Interviewer: An asparagine, one place from the end of the chain, stands out at this site on SarX, an HTH-type transcriptional regulator from Staphylococcus aureus. The binder is an antibody Fv.

The target sequence is: MNTEKLETLLGFYKQYKALSEYIDKKYKLSLNDLAVLDLTMKHCKDEKVLMQSFLKTAMDELDLSRTKLLVSIRRLIEKERLSKVRSSKDERKIYIYLNNDDISKFNALFEDVEQFLNI

The starting design is: VH: QVQLVQSGAEVKKPGASVKVSCKASGYTFTSYQIHWVRQAPGQGLEWMGRINLILNIIKYAPRLQDRVTMTRDTSTSTVYMELSSLRSEDTAVYYCARQYFFPVIIGGSMDYWGQGTTVTVSS VL: DVVMTQSPLSLPVTLGQPASISCKSSQSQDEYGGNIRLNWFQQRPGQSPRRLIYKVSDRASGVPDRFSGSGSGTDFTLKISRVEAEDVGVYYCMQSFRLPDTFGQGTRLEIK

This is the structural model for those sequences.
């Protein structure tokens, strides 16, 4: 067995755990929350997106359950890192989007993550 | 045993470019980042940049970013630093140094250094 | 850029006596809750730098226990409990908390 490949794999595992602990302590967020937030920047930065459409995309791209995604979305909204609005025309429809403050917080968070990982 | 072996000394005229190599052996090449640090005669150490060998992420010192290019050849376990538009102020010893890719776990940088490459820029 | 300021810049020491080198950072190094990226290097005459200390106080492999590091926030110290002849050289602190990585000016240690 190539011990160098195992050493590399264990390094990724330890770095993942260390990042998870750092983000939880400093921001009270999970790594799933970071993944969901990154996806919102990709799809919701320039316009509001229907919640059900985003969930369908996120389930496919992140391989996470609907339940886990909803927990993350609710936490991000609660922490003012993601915004929602109900349709004035059909109140059963909820849209998500990123306002200027959300984008600013996103940039600061991911810069901090990059510095933490020293990549 | 770990080795970082750099290319030989270079003498260049102002305006030319220089490309210094750093060949790694004795460890898993892609588990480390490679830094470049230079030292002008009688002076301290100046960080030039680093290259992450798994992710292919490169960070340059802002002061040098318009003139420095870092590349790698994984098949030969070698990294390169090229500095263009050379000036007399670029006369220095150029070092490569490694850093474990997962610094959060180990927390240290530049644990092993190459022997240095003297670059002299004179007219 | 984070400025690292060393003192003294020249440090003559009698063999067998202690030595102490200060390194002050223009920005606090405790931002990541104990994840402090502060390193010390030794450069002997005519040689490449060698890592002595990382994470403020962790001794690199093969470094004698007479070398110790300490500090937090903006203030860091390298100590040599009993200076030996082979300790002659220049000592650098370095931060890698914020890009670009930056070194102190260096402290030249000499035997009186």
């Amino acid at each position: 067995m190539n011990t160098e490949k195992l050493e590399t794999l264990l390094g990724f595992y330890k770095q993942y755990k260390a990042l998870s602990e750092y983000i939880d302590k400093k921001y009270k967020l999970s790594l799933n929350d970071l993944a969901v937030l990154d996806l919102t920047m990709k799809h919701c930065k320039d316009e509001k997106v229907l919640m059900q459409s985003f969930l369908k995309t996120a389930m496919d791209e992140l391989d996470l359950s609907r339940t886990k995604l909803l927990v993350s979305i609710r936490r991000l909204i609660e922490k003012e890192r993601l915004s929602k609005v109900r349709s004035s025309k059909d109140e059963r429809k909820i849209y998500i989007y990123l306002n200027n403050d959300d984008i600013s917080k996103f940039n600061a968070l991911f810069e901090d993550v990059e510095q933490f990982l020293n990549i | 045993q770990v080795q970082l072996v750099q290319s030989g000394a270079e003498v260049k005229k102002p305006g030319a470019s220089v490309k210094v190599s750093c060949k790694a052996s004795g460890y898993t090449f892609t588990s480390y980042q490679i830094h470049w640090v230079r030292q002008a005669p009688g002076q301290g150490l100046e960080w030039m940049g680093r290259i992450n060998l798994i992710l292919n992420i490169i960070k340059y010192a802002p002061r040098l970013q318009d003139r420095v290019t870092m590349t790698r050849d994984t098949s030969t376990s070698t990294v390169y630093m090229e500095l263009s538009s050379l000036r007399s102020e670029d006369t220095a010893v150029y070092y490569c140094a490694r850093q474990y890719f997962f610094p959060v776990i180990i927390g240290g940088s530049m644990d092993y250094w190459g022997q240095g490459t003297t670059v002299t820029v004179s007219s | 850029d984070v400025v690292m300021t060393q003192s003294p810049l020249s440090l003559p020491v009698t063999l067998g006596q202690p030595a102490s080198i200060s390194c002050k950072s223009s920005q606090s190094q405790d931002e990541y809750g104990g994840n402090i990226r502060l390193n010390w290097f030794q450069q002997r005459p005519g040689q490449s730098p060698r890592r002595l200390i990382y994470k403020v106080s962790d001794r690199a492999s093969g470094v004698p226990d007479r070398f110790s590091g300490s500090g937090s926030g903006t203030d860091f110290t390298l100590k040599i409990s009993r200076v030996e002849a082979e300790d002659v050289g220049v000592y650098y602190c370095m931060q890698s908390f914020r890009l670009p990585d930056t070194f102190g000016q260096g402290t030249r240690l000499e035997i009186k």

How do they meet?

Designer: That asparagine, N118, lies in a short tail beside a helical surface. Heavy-chain loops cover the tail and the helix around F12, while light CDR-L1 reaches Y22 and F116. Binder residues are marked heavy or light, unmarked ones are the target's, and numbering is sequential along each chain. Every structure and effect here comes from computational prediction, with no laboratory measurement.

Interviewer: What happens with heavy T28H, R50S and I105E?

Designer: Originally, heavy T28 touches E4, heavy R50 meets N118, and heavy I105 lies against G11 and K14. This mutant is predicted to bind more weakly than the start. Its placement is too uncertain to show why.

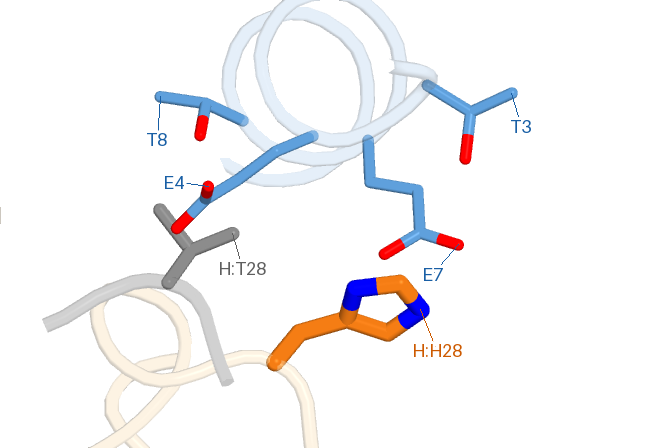
Heavy T28H is shown near T3, E4, E7 and T8, with the old side chain gray, the new one orange and target residues blue. Each close-up shows one of several predicted models, with close polar atoms joined by dashes; a bond that most other predictions lack is treated as absent in the text.

Interviewer: And heavy L55F, F102H and V104Y?

Designer: Heavy L55 grazes I119. In CDR-H3, heavy F102 covers G11, F12 and Q15, and heavy V104 meets Q15, A18 and F116. The modelled interface deteriorates. No reliable pose emerges, but polar histidine may poorly replace a phenyl ring over the flat patch at G11.

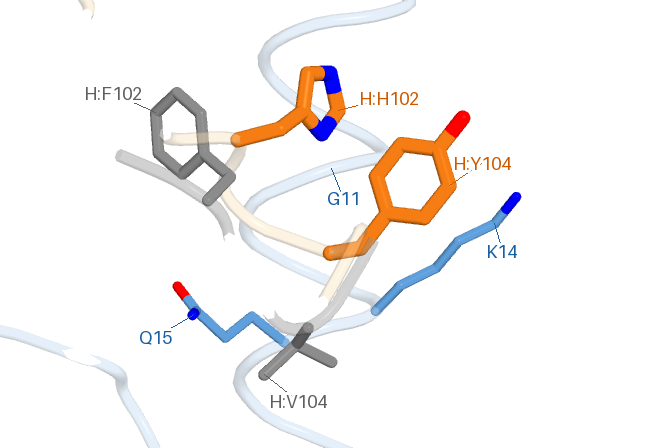
Heavy V104Y and F102H appear with G11, K14 and Q15, the old binder overlaid on the new pose.

Interviewer: What about heavy S31L and I106Y with light R98K?

Designer: Heavy S31 brushes T8, light R98 brushes Q15, and heavy I106 has no lasting contact. The predicted effect is slightly positive, making this the running best. Only heavy L31 gains contacts, resting against E7 and T8, so its larger nonpolar surface may explain the gain.

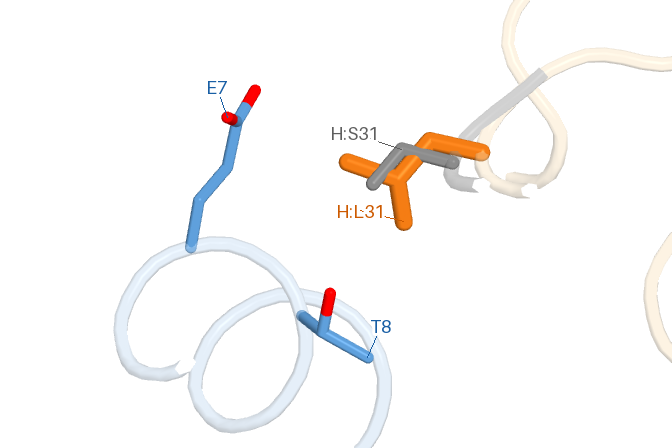
Heavy S31L is shown beside E7 and T8.

Interviewer: How do heavy R50Y and I105H with light Y32V compare?

Designer: In the running best, heavy R50 hydrogen-bonds to N118, heavy I105 skims Q15, and light Y32 touches Y22, Q115 and F116. Predicted binding is about unchanged, so the running best stays. Heavy Y50 bonds to the N118 backbone, heavy H105 bonds to the K14 and Q15 backbone, and light V32 shifts to K25 and K26. These contacts may simply replace the old ones.

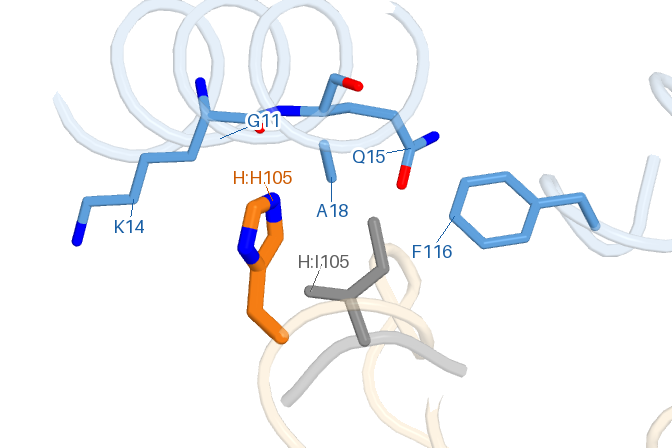
Heavy I105H appears among G11, K14, Q15, A18 and F116.

Interviewer: What do heavy F102A and V104T do?

Designer: Heavy F102 spans G11, F12 and Q15, while heavy V104 now only grazes F116. The pair is predicted to be damaging. Heavy T104 hydrogen-bonds to Q15 and the L117 backbone, but heavy A102 retains only F12. The added bonds probably cannot repay the loss of the ring.

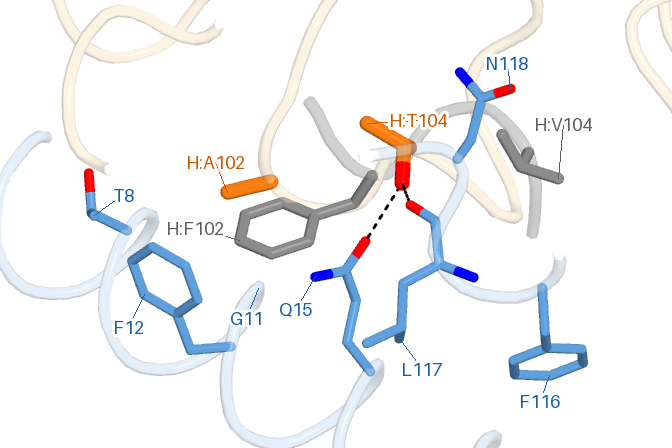
Heavy F102A and V104T are shown with G11, F12, Q15, F116 and L117.

Interviewer: And heavy R50K with light Y32L and R37H?

Designer: Heavy R50 bonds to N118, light Y32 meets Y22, Q115 and F116, and light R37 bonds to the Q115 and F116 backbone. These mutations are predicted to be tolerated, without gain. Heavy K50 bonds to the N118 backbone, light L32 touches Y22 and K26, and light H37 loses the arginine's bonds. A new salt bridge from light D30 to K26 may compensate.

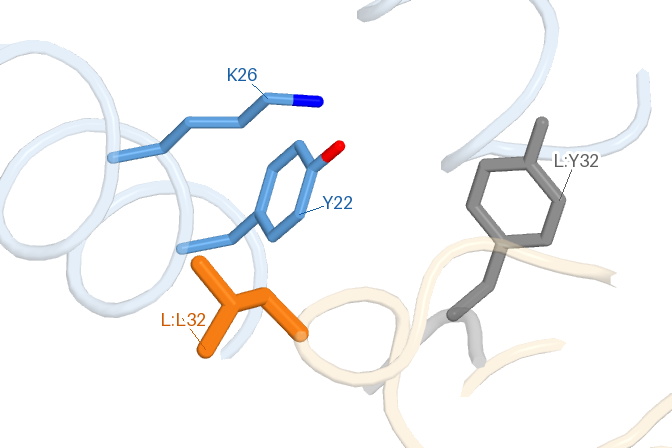
Light Y32L appears with Y22 and K26, the old binder overlaid on the new pose.

Interviewer: What of heavy Q99I and F102H with light R37Y?

Designer: Heavy Q99 hydrogen-bonds to N118, heavy F102 covers the G11 patch, and light R37 holds the Q115 and F116 backbone. This mutant is predicted to bind far more weakly. Its pose is unreliable, though disturbing three contact points together is a plausible cause.

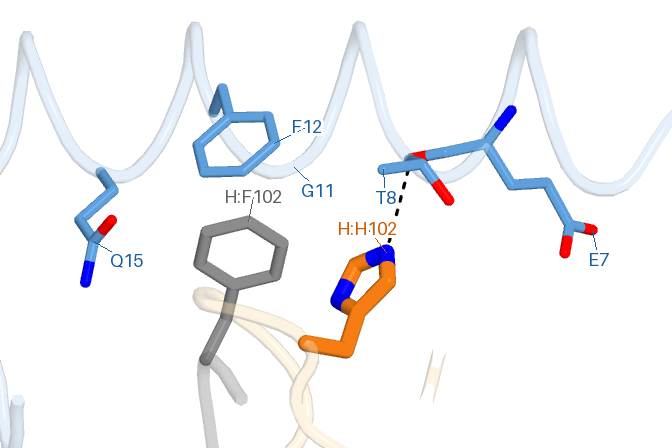
Heavy F102H is shown with E7, T8, G11, F12 and Q15.

Interviewer: How about heavy Q99E with the reversion light K98R?

Designer: Heavy Q99 bonds to N118, and light K98 just reaches Q15. The predicted effect is negative. Both contacts survive, so they do not explain it. A charge near the tail might be costly, but the reversion could also matter.

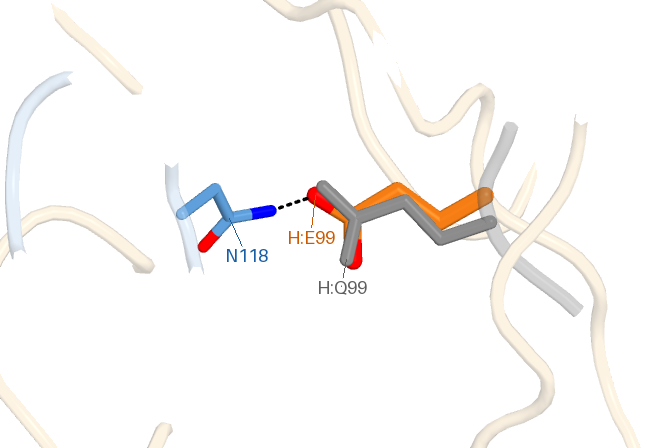
Heavy Q99E is shown beside N118.

Interviewer: And heavy I105V and Y106D with light G33P?

Designer: Heavy I105 skims Q15, heavy Y106 has no stable partner, and light G33 grazes Y22 and F116. The modelled interface holds about level. Heavy V105 brushes K14 and the other two make no lasting contact, suggesting little is lost or gained.

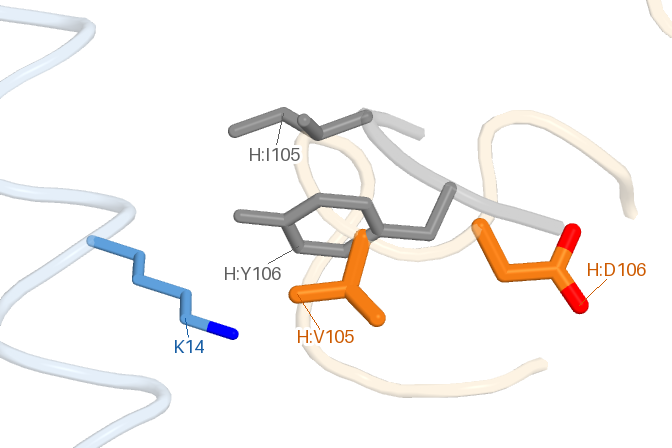
Heavy I105V and Y106D appear with K14, the old binder overlaid on the new pose.

Interviewer: What follows from heavy Q33L, R50N and I105Y?

Designer: Heavy Q33 and R50 both hydrogen-bond to N118, while heavy I105 skims Q15. The predicted effect is roughly neutral. Heavy L33 rests against N118, heavy N50 disengages, and heavy Y105 grazes K14. New bonds to N118 from heavy N52 and the heavy F101 backbone may fill the gap.

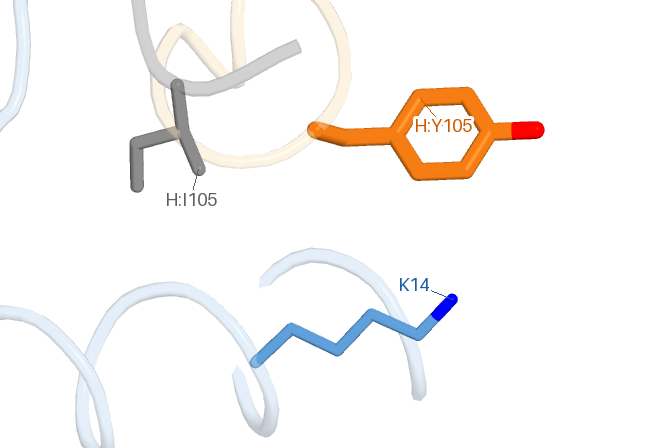
Heavy I105Y appears near K14, the old binder overlaid on the new pose.

Interviewer: And heavy T28Y, Q33N and I105M?

Designer: The old residues touch E4, the N118 backbone and, faintly, Q15, respectively. Predicted binding hardly moves. Heavy Y28 adds a hydrogen bond to T3, heavy N33 keeps the backbone bond, and heavy M105 lies along K14. Heavy R50 loses its N118 bond, perhaps offsetting the additions.

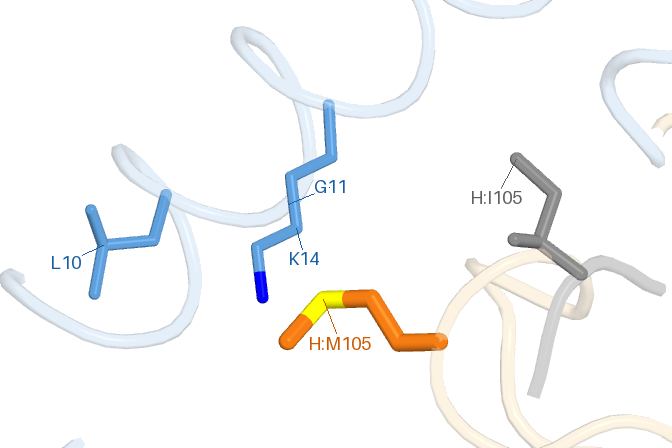
Heavy I105M appears with L10, G11 and K14, the old binder overlaid on the new pose.

Interviewer: What about heavy V104I with light G33K?

Designer: Both old residues graze F116, and light G33 also grazes Y22. The pair is predicted to be tolerated, with no advantage. The larger heavy I104 reaches Q15, F116 and L117, while light K33 skims E21. Again, losing the heavy R50 bond to N118 may cancel any benefit.

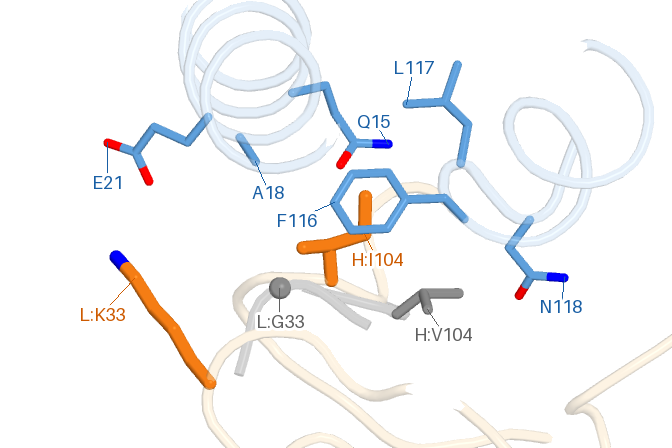
Heavy V104I and light G33K are shown with Q15, E21, F116 and L117.

Interviewer: How do two acids fare, heavy V104E and light R37E?

Designer: Heavy V104 brushes F116, and light R37 bonds to the Q115 and F116 backbone. Modelled binding stays about the same. Heavy E104 meets A18 and light E37 lets go. New hydrogen bonds, from heavy T30 to E4 and heavy Y100 to E7, may make up the difference.

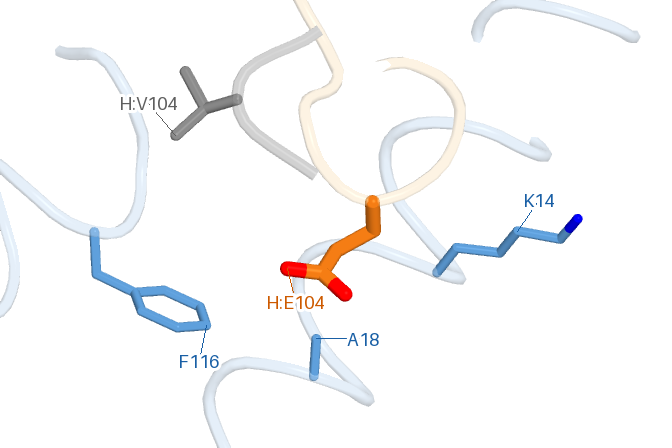
Heavy V104E appears with K14, A18 and F116, the old binder overlaid on the new pose.

Interviewer: And heavy P103S with light G33F and D101Y?

Designer: Heavy P103 and light D101 have no steady partner in the running best, and light G33 grazes Y22 and F116. The modelled interface improves, and this mutant becomes the running best. Heavy S103 and light Y101, in CDR-L3, both hydrogen-bond to N118, while light F33 lies against Y22, K25 and K26. Hydroxyls suit an asparagine, and a ring offers surface that glycine lacks, though no mutation can be credited alone.

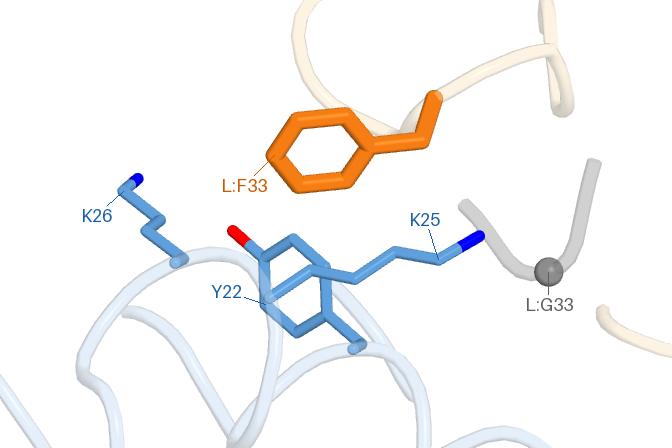
Light G33F appears with Y22, K25 and K26, the old binder overlaid on the new pose.

Interviewer: What about heavy N52M with light Y32L and Y101S?

Designer: Heavy N52 skims I119, light Y32 touches Y22 and F116, and light Y101 bonds to N118. The predicted effect is strongly negative. Heavy M52 meets I119 and light L32 meets Y22 and K25, but light S101 loses contact and light F33 leaves Y22. Serine is probably too short to reach N118 from there. Light Y32L is tolerated in an earlier combination, but may behave differently beside light F33.

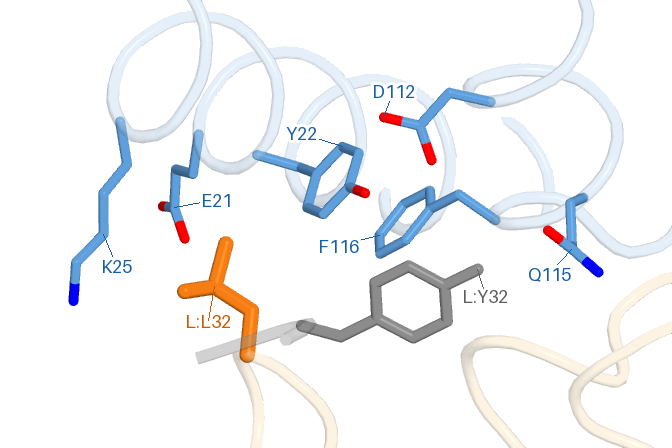
Light Y32L is shown with E21, Y22, K25, D112, Q115 and F116.

Interviewer: And light Q29E with light V56A?

Designer: Neither old residue, in CDR-L1 and CDR-L2 respectively, has a lasting target contact. The mutant is predicted to bind more tightly and becomes the running best. The new residues also stay off the target, but light D30 forms a salt bridge with K26, despite nearing the like-charged D112, and light Y32 gains K26. The effect seems indirect, perhaps a repositioning of CDR-L1.

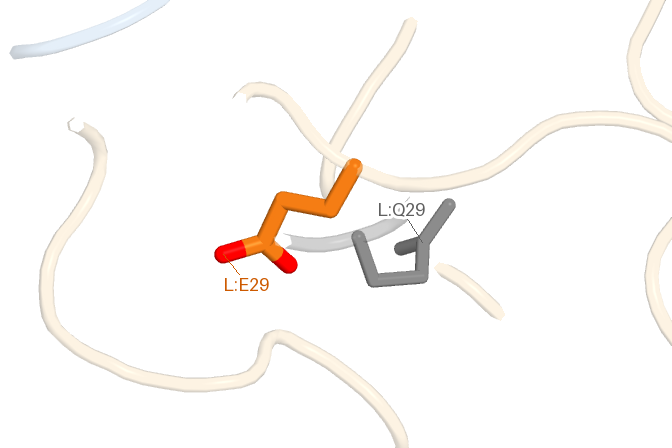
Light Q29E is shown with no target residue close enough to draw.

Interviewer: Which design is best overall?

Designer: The one carrying heavy S31L, P103S and I106Y with light Q29E, G33F, V56A, R98K and D101Y. It is predicted to bind far more tightly than the start, with moderate confidence in the modelled interface.

Its sequence is: VH: QVQLVQSGAEVKKPGASVKVSCKASGYTFTLYQIHWVRQAPGQGLEWMGRINLILNIIKYAPRLQDRVTMTRDTSTSTVYMELSSLRSEDTAVYYCARQYFFSVIYGGSMDYWGQGTTVTVSS VL: DVVMTQSPLSLPVTLGQPASISCKSSQSEDEYFGNIRLNWFQQRPGQSPRRLIYKASDRASGVPDRFSGSGSGTDFTLKISRVEAEDVGVYYCMQSFKLPYTFGQGTRLEIK

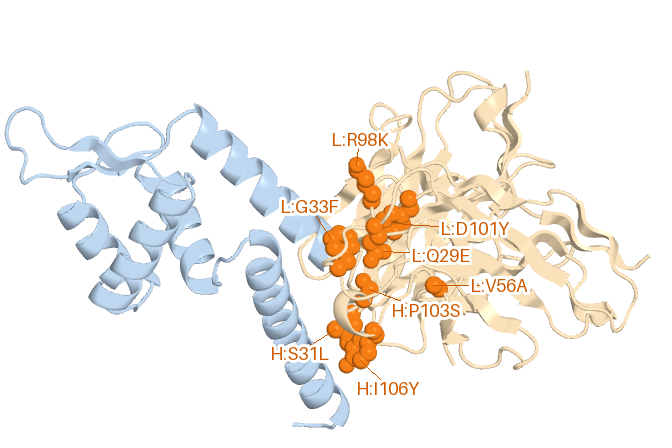
The whole final complex shows the target in pale blue, the binder in pale orange and the changed side chains as orange spheres.

Interviewer: What does this target want from a binder?

Designer: The predictions favor hydrogen-bonding partners around N118, here heavy Q33, R50 and S103 and light Y101. They favor aromatic rings at heavy 101 and 102 against the F12 region, and at light 32 and 33 against Y22. At the edges, acidic light D30 pairs with K26 and basic heavy K59 with E114. Heavy 50, 104 and 105 and light 37 each accept several side chains.

They disfavor combinations that replace heavy F102 or Q99, or shorten light Y101 to serine. Since every mutant changes several residues, each of these preferences remains an inference.